Reshaping a minibinder for a Streptomycetaceae carrier domain

The starting design is a helical minibinder of 93 residues, set against a carrier domain-containing protein from Streptomycetaceae. All the structures and binding effects described here are computed predictions, with no laboratory measurement behind them.

The target: MTAPAPTPASVARLVERATDGRLAAAELMDSTEPLAALGVSSLSLLRLADSLESEYGVLIDLGDRALYTEGLAGLTARVRALAAEGTE

The starting binder: SRRERERILKELSEDPDKLPRRVERTDPDNHEAQAMAVAIMRDIAGALKDLVRRLGGKEQAMRIVREFAEKVKGKNKDLVREAEKALKALDEA

Backbone model:
């Protein structure tokens, strides 16, 4: 069974977990703000990157702009792109 | 939050290679990634300093930072320098 494709909902749940529940997945689904603007700390972003790599089998660089300058939709699109690269 | 920071510090203590492995994967010439690694190290150092001031455990905190510095030695000079600053600050706390 291959890992499921990233969706905004599934990524939002990983963000919620990375912030220890401080940001609800439903709130993230309604927002277009960058994660940094929503108050996700660099430590929580590190935890999020670990979760995304584990869940979707991708490798995420520390300097990946999607973690720092994108909102949920942009991050989801980035993870999908990375996952597609791994299946070529 | 304080609980979030403490959990992350515990996770790093249990797997001290986690952050160094990410640094090793990073292109040394990727300045954004290298700057982010330094920013993360600063956040870790600040969290450890605050924790040591409130709860003690200076020796454990310094061990965490020292092990990180050893793992990134030769890979990112700015990270090593930042870790050394953190060690000095923790020792003085």
């Amino acid at each position: 069974m291959t890992a499921p494709a990233p969706t905004p909902a599934s990524v939002a749940r990983l963000v919620e977990r990375a912030t220890d529940g401080r940001l609800a997945a439903a709130e993230l689904m309604d927002s277009t703000e960058p994660l940094a603007a929503l108050g996700v700390s660099s430590l929580s972003l590190l935890r999020l990157a670990d979760s995304l790599e584990s869940e979707y089998g991708v490798l995420i660089d520390l300097g990946d702009r999607a973690l720092y300058t994108e909102g949920l939709a942009g991050l989801t699109a980035r993870v999908r792109a990375l996952a597609a690269e791994g299946t070529e | 939050s304080r609980r979030e920071r403490e959990r992350i510090l515990k996770e790093l203590s249990e797997d001290p290679d986690k952050l160094p492995r990410r640094v090793e994967r990073t292109d040394p010439d990727n300045h954004e990634a290298q700057a982010m690694a330094v920013a993360i190290m600063r956040d870790i150092a600040g969290a450890l300093k605050d924790l040591v001031r409130r709860l003690g455990g200076k020796e454990q905190a310094m061990r965490i930072v020292r092990e990180f510095a050893e793992k990134v030695k030769g890979k990112n000079k700015d990270l090593v320098r930042e870790a050394e600053k953190a060690l000095k600050a923790l020792d003085e706390a």

The binder meets the target with its first two helices. On the first, Ile8 lies against the target's Leu43 and Arg47, while Lys18, Arg22 and Arg25 face an acidic patch formed by the target's Asp50 and Glu53. On the second, Ala33, Met36, Ile40 and Ile44 cover a mostly hydrophobic stretch that includes the target's Leu43, Leu46, Leu62 and Tyr68. Each candidate is made from, and compared with, the best design so far, called the baseline. Swaps are always in the binder.

1. If the baseline acquires valine in place of Arg22, which way does predicted binding move? Sharply downward. This first-helix arginine forms salt bridges with the target's Asp50 and Glu53, hydrogen bonds to the backbone of Ile60, and lies against Leu46 and Leu62. With valine, the binder cannot be placed reliably. A short, branched side chain probably lacks the reach to replace those contacts.

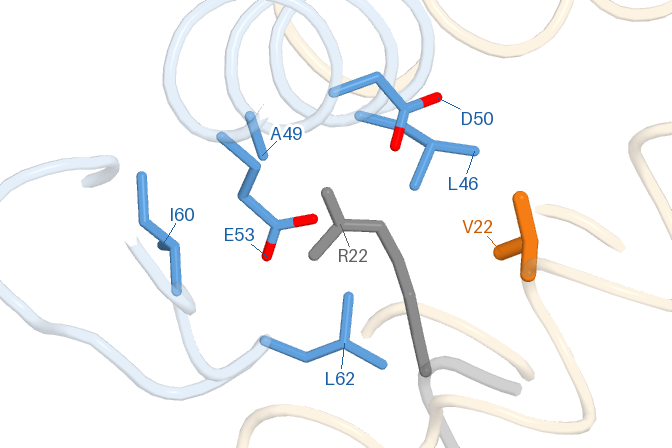
Valine in place of Arg22, overlaid on the baseline's pose near the target's Leu46, Asp50, Glu53 and Leu62, with the old side chain gray, the new one orange and target residues blue. Each close-up shows one of several predicted models, with close polar atoms joined by dashes; the discussion ignores those that don't recur across predictions.

2. Would glutamine in place of Ile8 help or hurt the modelled interaction? Neither, really. Glutamine keeps isoleucine's contacts with the target's Leu43 and Arg47 and adds hydrogen bonds to Ser44 and the backbone of Ala18, while the binder's Asp43 stops resting against Leu43. The new bonds may only repay the cost of taking a polar group out of water. The baseline stands.

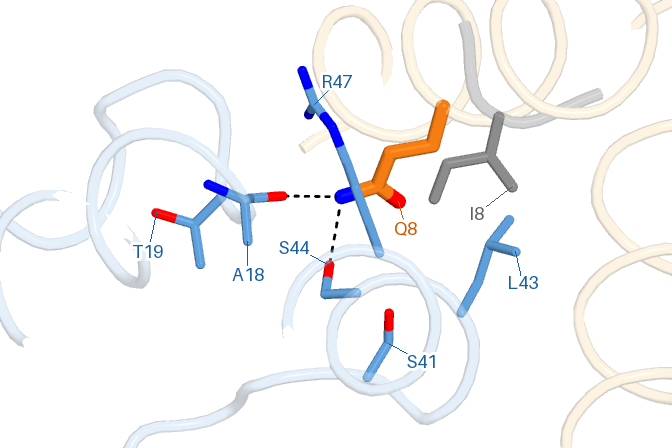
Glutamine in place of Ile8, with the target's Ala18, Leu43, Ser44 and Arg47.

3. Briefly, what do isoleucine in place of Arg22 and glutamine in place of Ala33 do to predicted binding? They impair it badly. Both original residues touch the target's Leu62, and the candidate has no dependable binding position. Isoleucine may share valine's lack of reach, but the second-helix swap at 33 could also contribute.

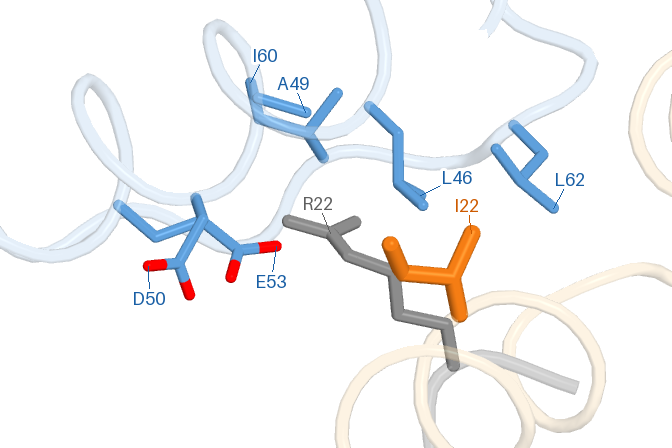
Isoleucine in place of Arg22, with the target's Leu46, Asp50, Glu53 and Leu62.

4. Do methionine in place of Ile8 and aspartate in place of Arg22 improve or worsen computed binding? They worsen it greatly, leaving the binder's placement uncertain. Aspartate would bring a negative charge to where arginine pairs with the target's acidic Asp50 and Glu53, so repulsion is a plausible cause. Methionine's effect beside Leu43 and Arg47 cannot be separated out.

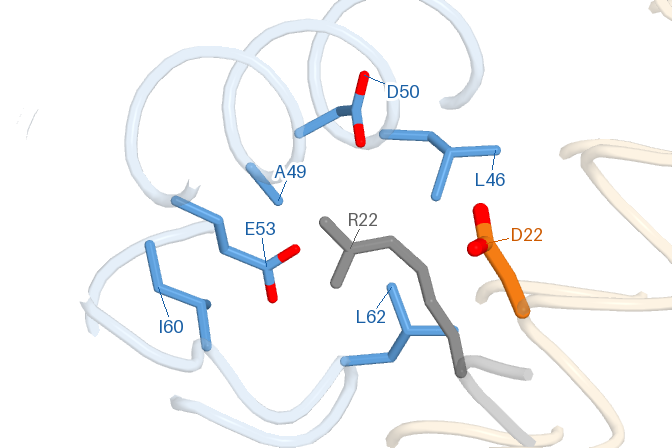
Aspartate in place of Arg22, with the target's Leu46, Asp50, Glu53 and Leu62.

5. Is asparagine in place of Arg22, together with tryptophan in place of Ile44, a predicted upgrade? No, a steep downgrade, with no trustworthy arrangement of the two proteins. Asparagine is too short to copy arginine's span, and tryptophan may crowd the spot where the binder's Ile44 meets the target's Leu43. Either could be responsible, and neither is kept.

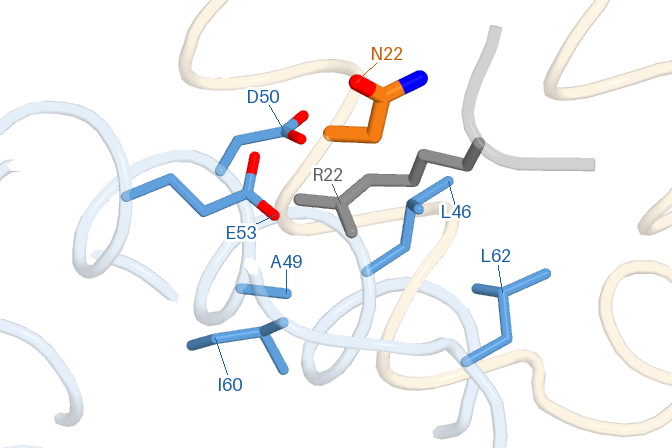
Asparagine in place of Arg22, overlaid on the baseline's pose near the target's Leu46, Asp50, Glu53 and Leu62.

6. With phenylalanine in place of Ala37, does the design gain or lose predicted affinity? It gains a great deal. Alanine, on the second helix, only grazes the target's Leu62, whereas the ring settles against it. The binder's Ala33 gives up its own contact with that leucine, and Glu32 picks up the target's Gly63. The larger side chain probably fills a gap and shields Leu62 from water. This candidate becomes the baseline.

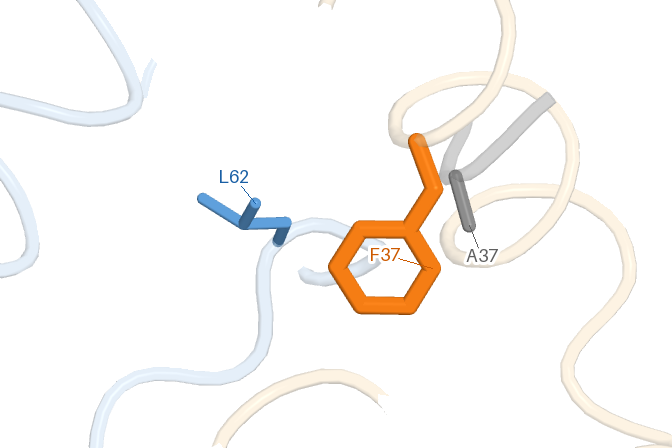
Phenylalanine in place of Ala37, with the target's Leu62.

7. Suppose the baseline takes glutamate in place of Arg3 and glutamine in place of Arg22: where does predicted binding go? A long way down. Arg3, early in the first helix, only brushes the target's Asp20, while Arg22 still engages Asp50, Glu53, Ile60 and Leu62. The candidate finds no convincing position. Glutamine offers neither salt bridges nor a broad hydrophobic face, which makes it the likelier culprit, though glutamate near Asp20 may also be unwelcome.

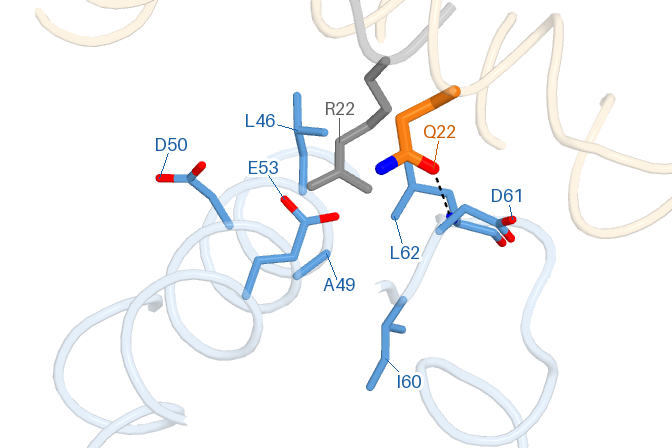
Glutamine in place of Arg22, with the target's Asp50, Glu53, Ile60 and Leu62.

8. Would phenylalanine in place of Arg22, along with glutamate in place of Lys85, help or hurt in the prediction? They help. Position 22 gives up its salt bridges and backbone hydrogen bond, and the ring instead lies across the target's Leu46, Ala49, Asp50, Glu53 and Leu62. The binder's Arg21 now pairs with Asp50 and Lys18 reaches Leu46, although Glu4 loses its bond to Ser44 and Met36 leaves Leu62. It seems a broad hydrophobic face can serve here while neighbours attend to the acids. Position 85, on the fourth helix, has no lasting target contact in either form, so the ring is the likelier cause, but the swaps are not tested apart. Both enter the baseline.

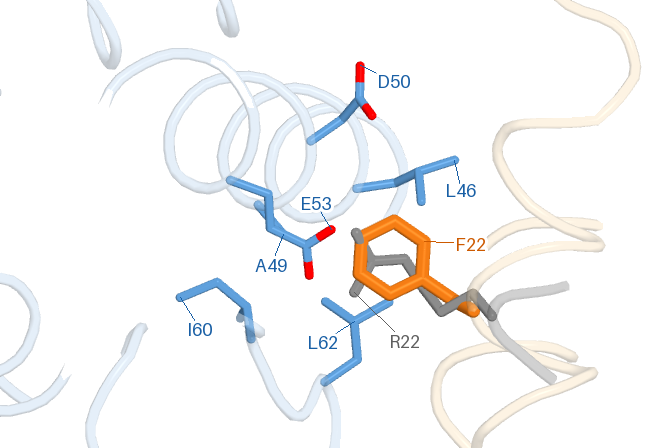
Phenylalanine in place of Arg22, with the target's Leu46, Ala49, Asp50, Glu53 and Leu62.

9. In short, what does glutamate in place of Gln60 do to modelled binding? Essentially nothing. Neither side chain makes a persistent contact with the target from this third-helix position, so the added charge presumably has little to act on. Gln60 stays.

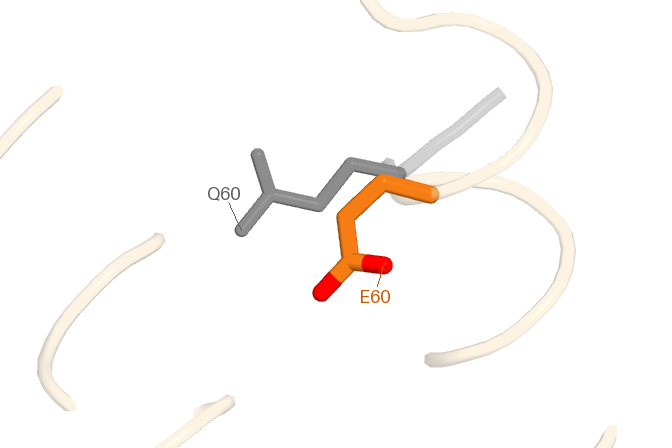
Glutamate in place of Gln60, with no target residue close enough to draw.

10. Does isoleucine in place of His31 improve or worsen predicted binding? It worsens it severely. Neither residue holds a contact with the target, yet farther along the second helix the binder's Asp43 loses its hydrogen bonds to the backbone of the target's Ser42 and Leu43. The swap may disturb how the helix starts or sits, but direct contacts do not explain the result. His31 stays.

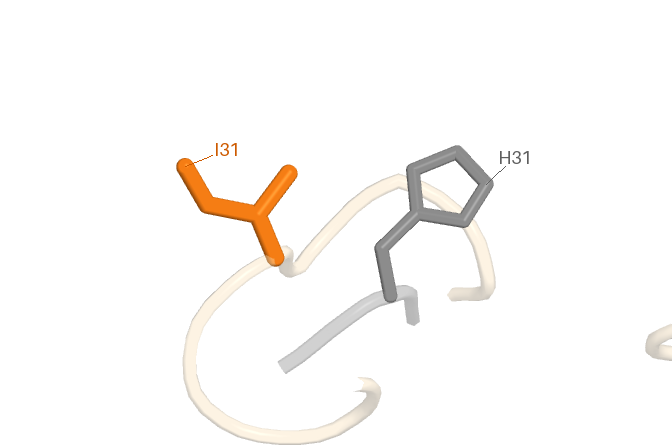
Isoleucine in place of His31, with no target residue within drawing range.

11. Is asparagine in place of Ile40 an upgrade in the prediction? No, a major downgrade. From the middle of the second helix, isoleucine nestles against the target's Ser42, Leu43 and Leu46, and with asparagine no reliable complex emerges. A polar amide is probably a poor partner for those leucines, which cannot satisfy its hydrogen bonding groups. The swap is dropped.

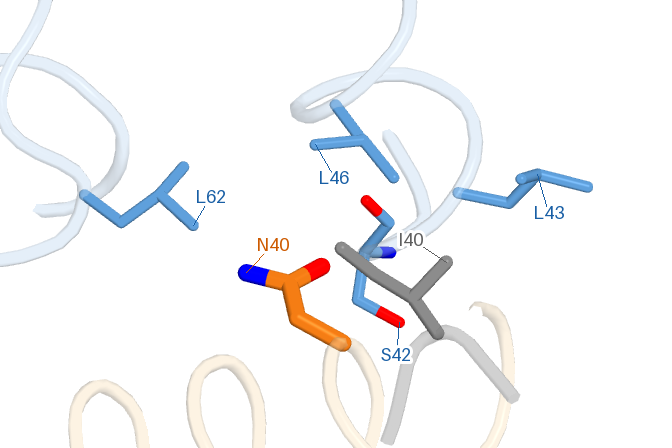
Asparagine in place of Ile40, with the target's Ser42, Leu43, Leu46 and Leu62.

12. Is the candidate with leucine in place of Pro16 expected to gain or lose affinity? It gains. Neither residue stays in touch with the target, but the neighbouring Asp15 moves from an awkward spot near the target's Asp50 to lie against Leu43 and Arg47, forming a salt bridge with the latter. The binder's Arg7 and Glu11 lose their salt bridges to Asp20 and Arg47, respectively. Proline restricts the backbone and cannot donate a helical hydrogen bond, so replacing it may let the first helix settle differently. Leu16 joins the baseline.

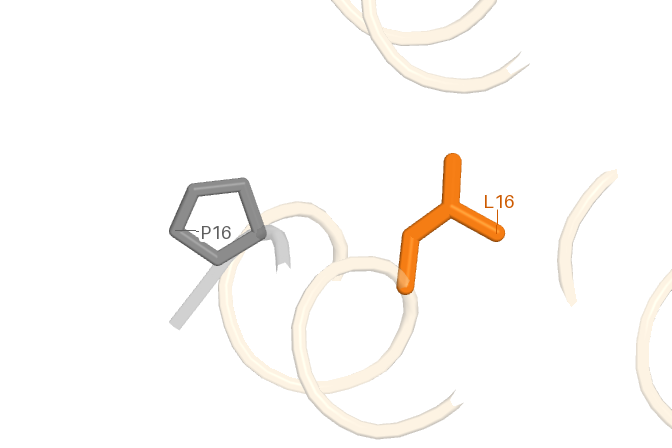
Leucine in place of Pro16, with the earlier binder overlaid on the candidate's pose and no target residue near enough to draw.

13. If the baseline acquires aspartate in place of Asn30, which way does computed binding move? It stays about flat. This loop residue trades a hydrogen bond with the target's Asp61 for a close encounter between like charges. Meanwhile the binder's Glu32 gains a salt bridge to Arg65, which may offset the cost. The baseline is unchanged.

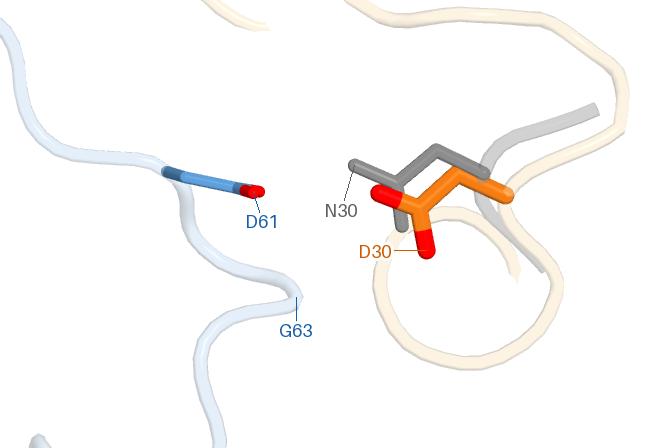
Aspartate in place of Asn30, with the target's Asp61 and Gly63.

14. Would tyrosine in place of Phe22 and methionine in place of Phe37 help or hurt predicted binding? Neither, to speak of. Tyrosine keeps the ring's contacts with the target's Leu46, Glu53 and Leu62, loses Ala49 and adds a hydrogen bond to Glu53. Methionine only skims Leu62, but the binder's Ala33 returns to that leucine, Leu19 meets Leu46 and Glu32 pairs with Arg65. Gains and losses may cancel, so neither swap can be called neutral alone. Both phenylalanines stay.

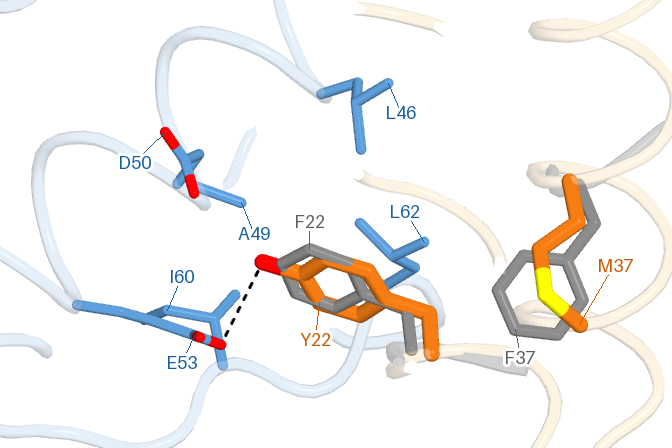
Tyrosine in place of Phe22 and methionine in place of Phe37, with the target's Leu46, Glu53 and Leu62.

15. And the predicted effect of alanine in place of Phe22, briefly? It impairs binding. The ring's contacts with the target's Leu46, Ala49, Glu53 and Leu62 shrink to a faint touch on Leu62. The binder's Lys18 gains a salt bridge with Asp50, but Arg21 loses its bridge to Glu53, Arg25 leaves Leu59 and Glu32 leaves Arg65. This lone swap supports the idea that position 22 needs a side chain large enough to cover the patch. Phe22 is retained.

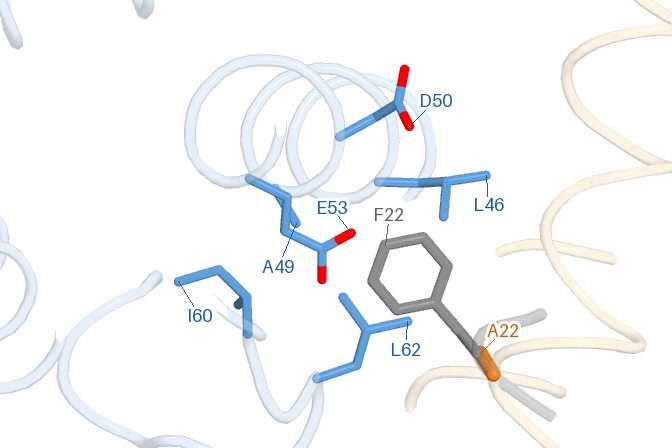
Alanine in place of Phe22, with the target's Leu46, Ala49, Glu53 and Leu62.

16. Does histidine in place of Asn30 improve or worsen modelled binding? Neither; it looks neutral. Histidine preserves the hydrogen bond to the target's Asp61 and also leans against Asp61 and Gly63. The extra contact brings no clear benefit, suggesting that this loop position is tolerant. Asn30 stays.

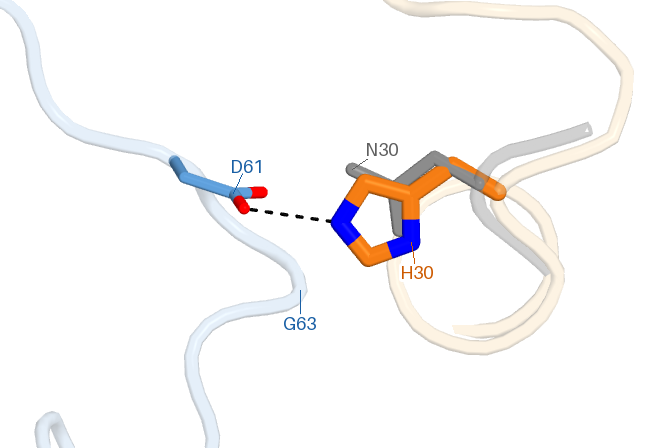
Histidine in place of Asn30, with the target's Asp61 and Gly63.

The best design overall is candidate 12, which carries Leu16, Phe22, Phe37 and Glu85. It is predicted to bind far better than the starting design, and its interface is modelled with confidence.

Its sequence: SRRERERILKELSEDLDKLPRFVERTDPDNHEAQAMFVAIMRDIAGALKDLVRRLGGKEQAMRIVREFAEKVKGKNKDLVREAEEALKALDEA

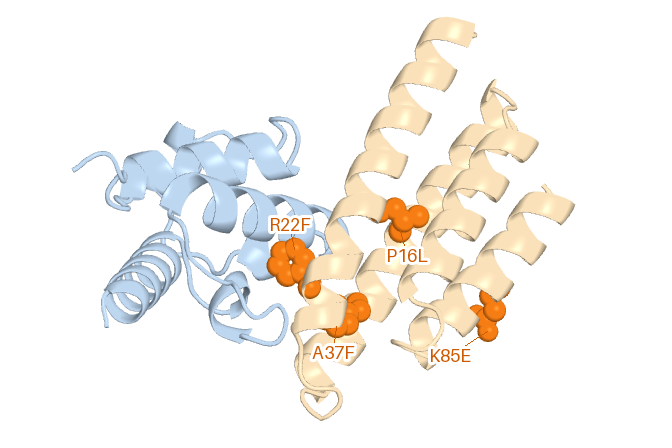
The whole final complex, with the target pale blue, the binder pale orange and the side chains that differ from the start as orange spheres.

What does this target want from a binder? The predictions favor hydrophobic cover for its Leu43, Leu46 and Leu62. On the binder, that means a large side chain at 22, with an aromatic ring in the best design, more bulk than alanine at 37, and a nonpolar residue such as isoleucine at 40. Met36 and Ile44 complete the surface. Around it, the favored design supplies matching polar partners: Arg21 and Arg25 for the target's acidic patch, Asp15 for Arg47, and Asp43 for the backbone of Ser42 and Leu43.

The predictions argue against small, beta-branched, acidic or amide side chains at 22, though most were tried alongside other swaps, and against asparagine at 40. Positions without direct contact deserve care too, since leucine is favored over proline at 16 and histidine over isoleucine at 31. The swaps tried at 30 and 60, and glutamine at 8, add little to predicted binding.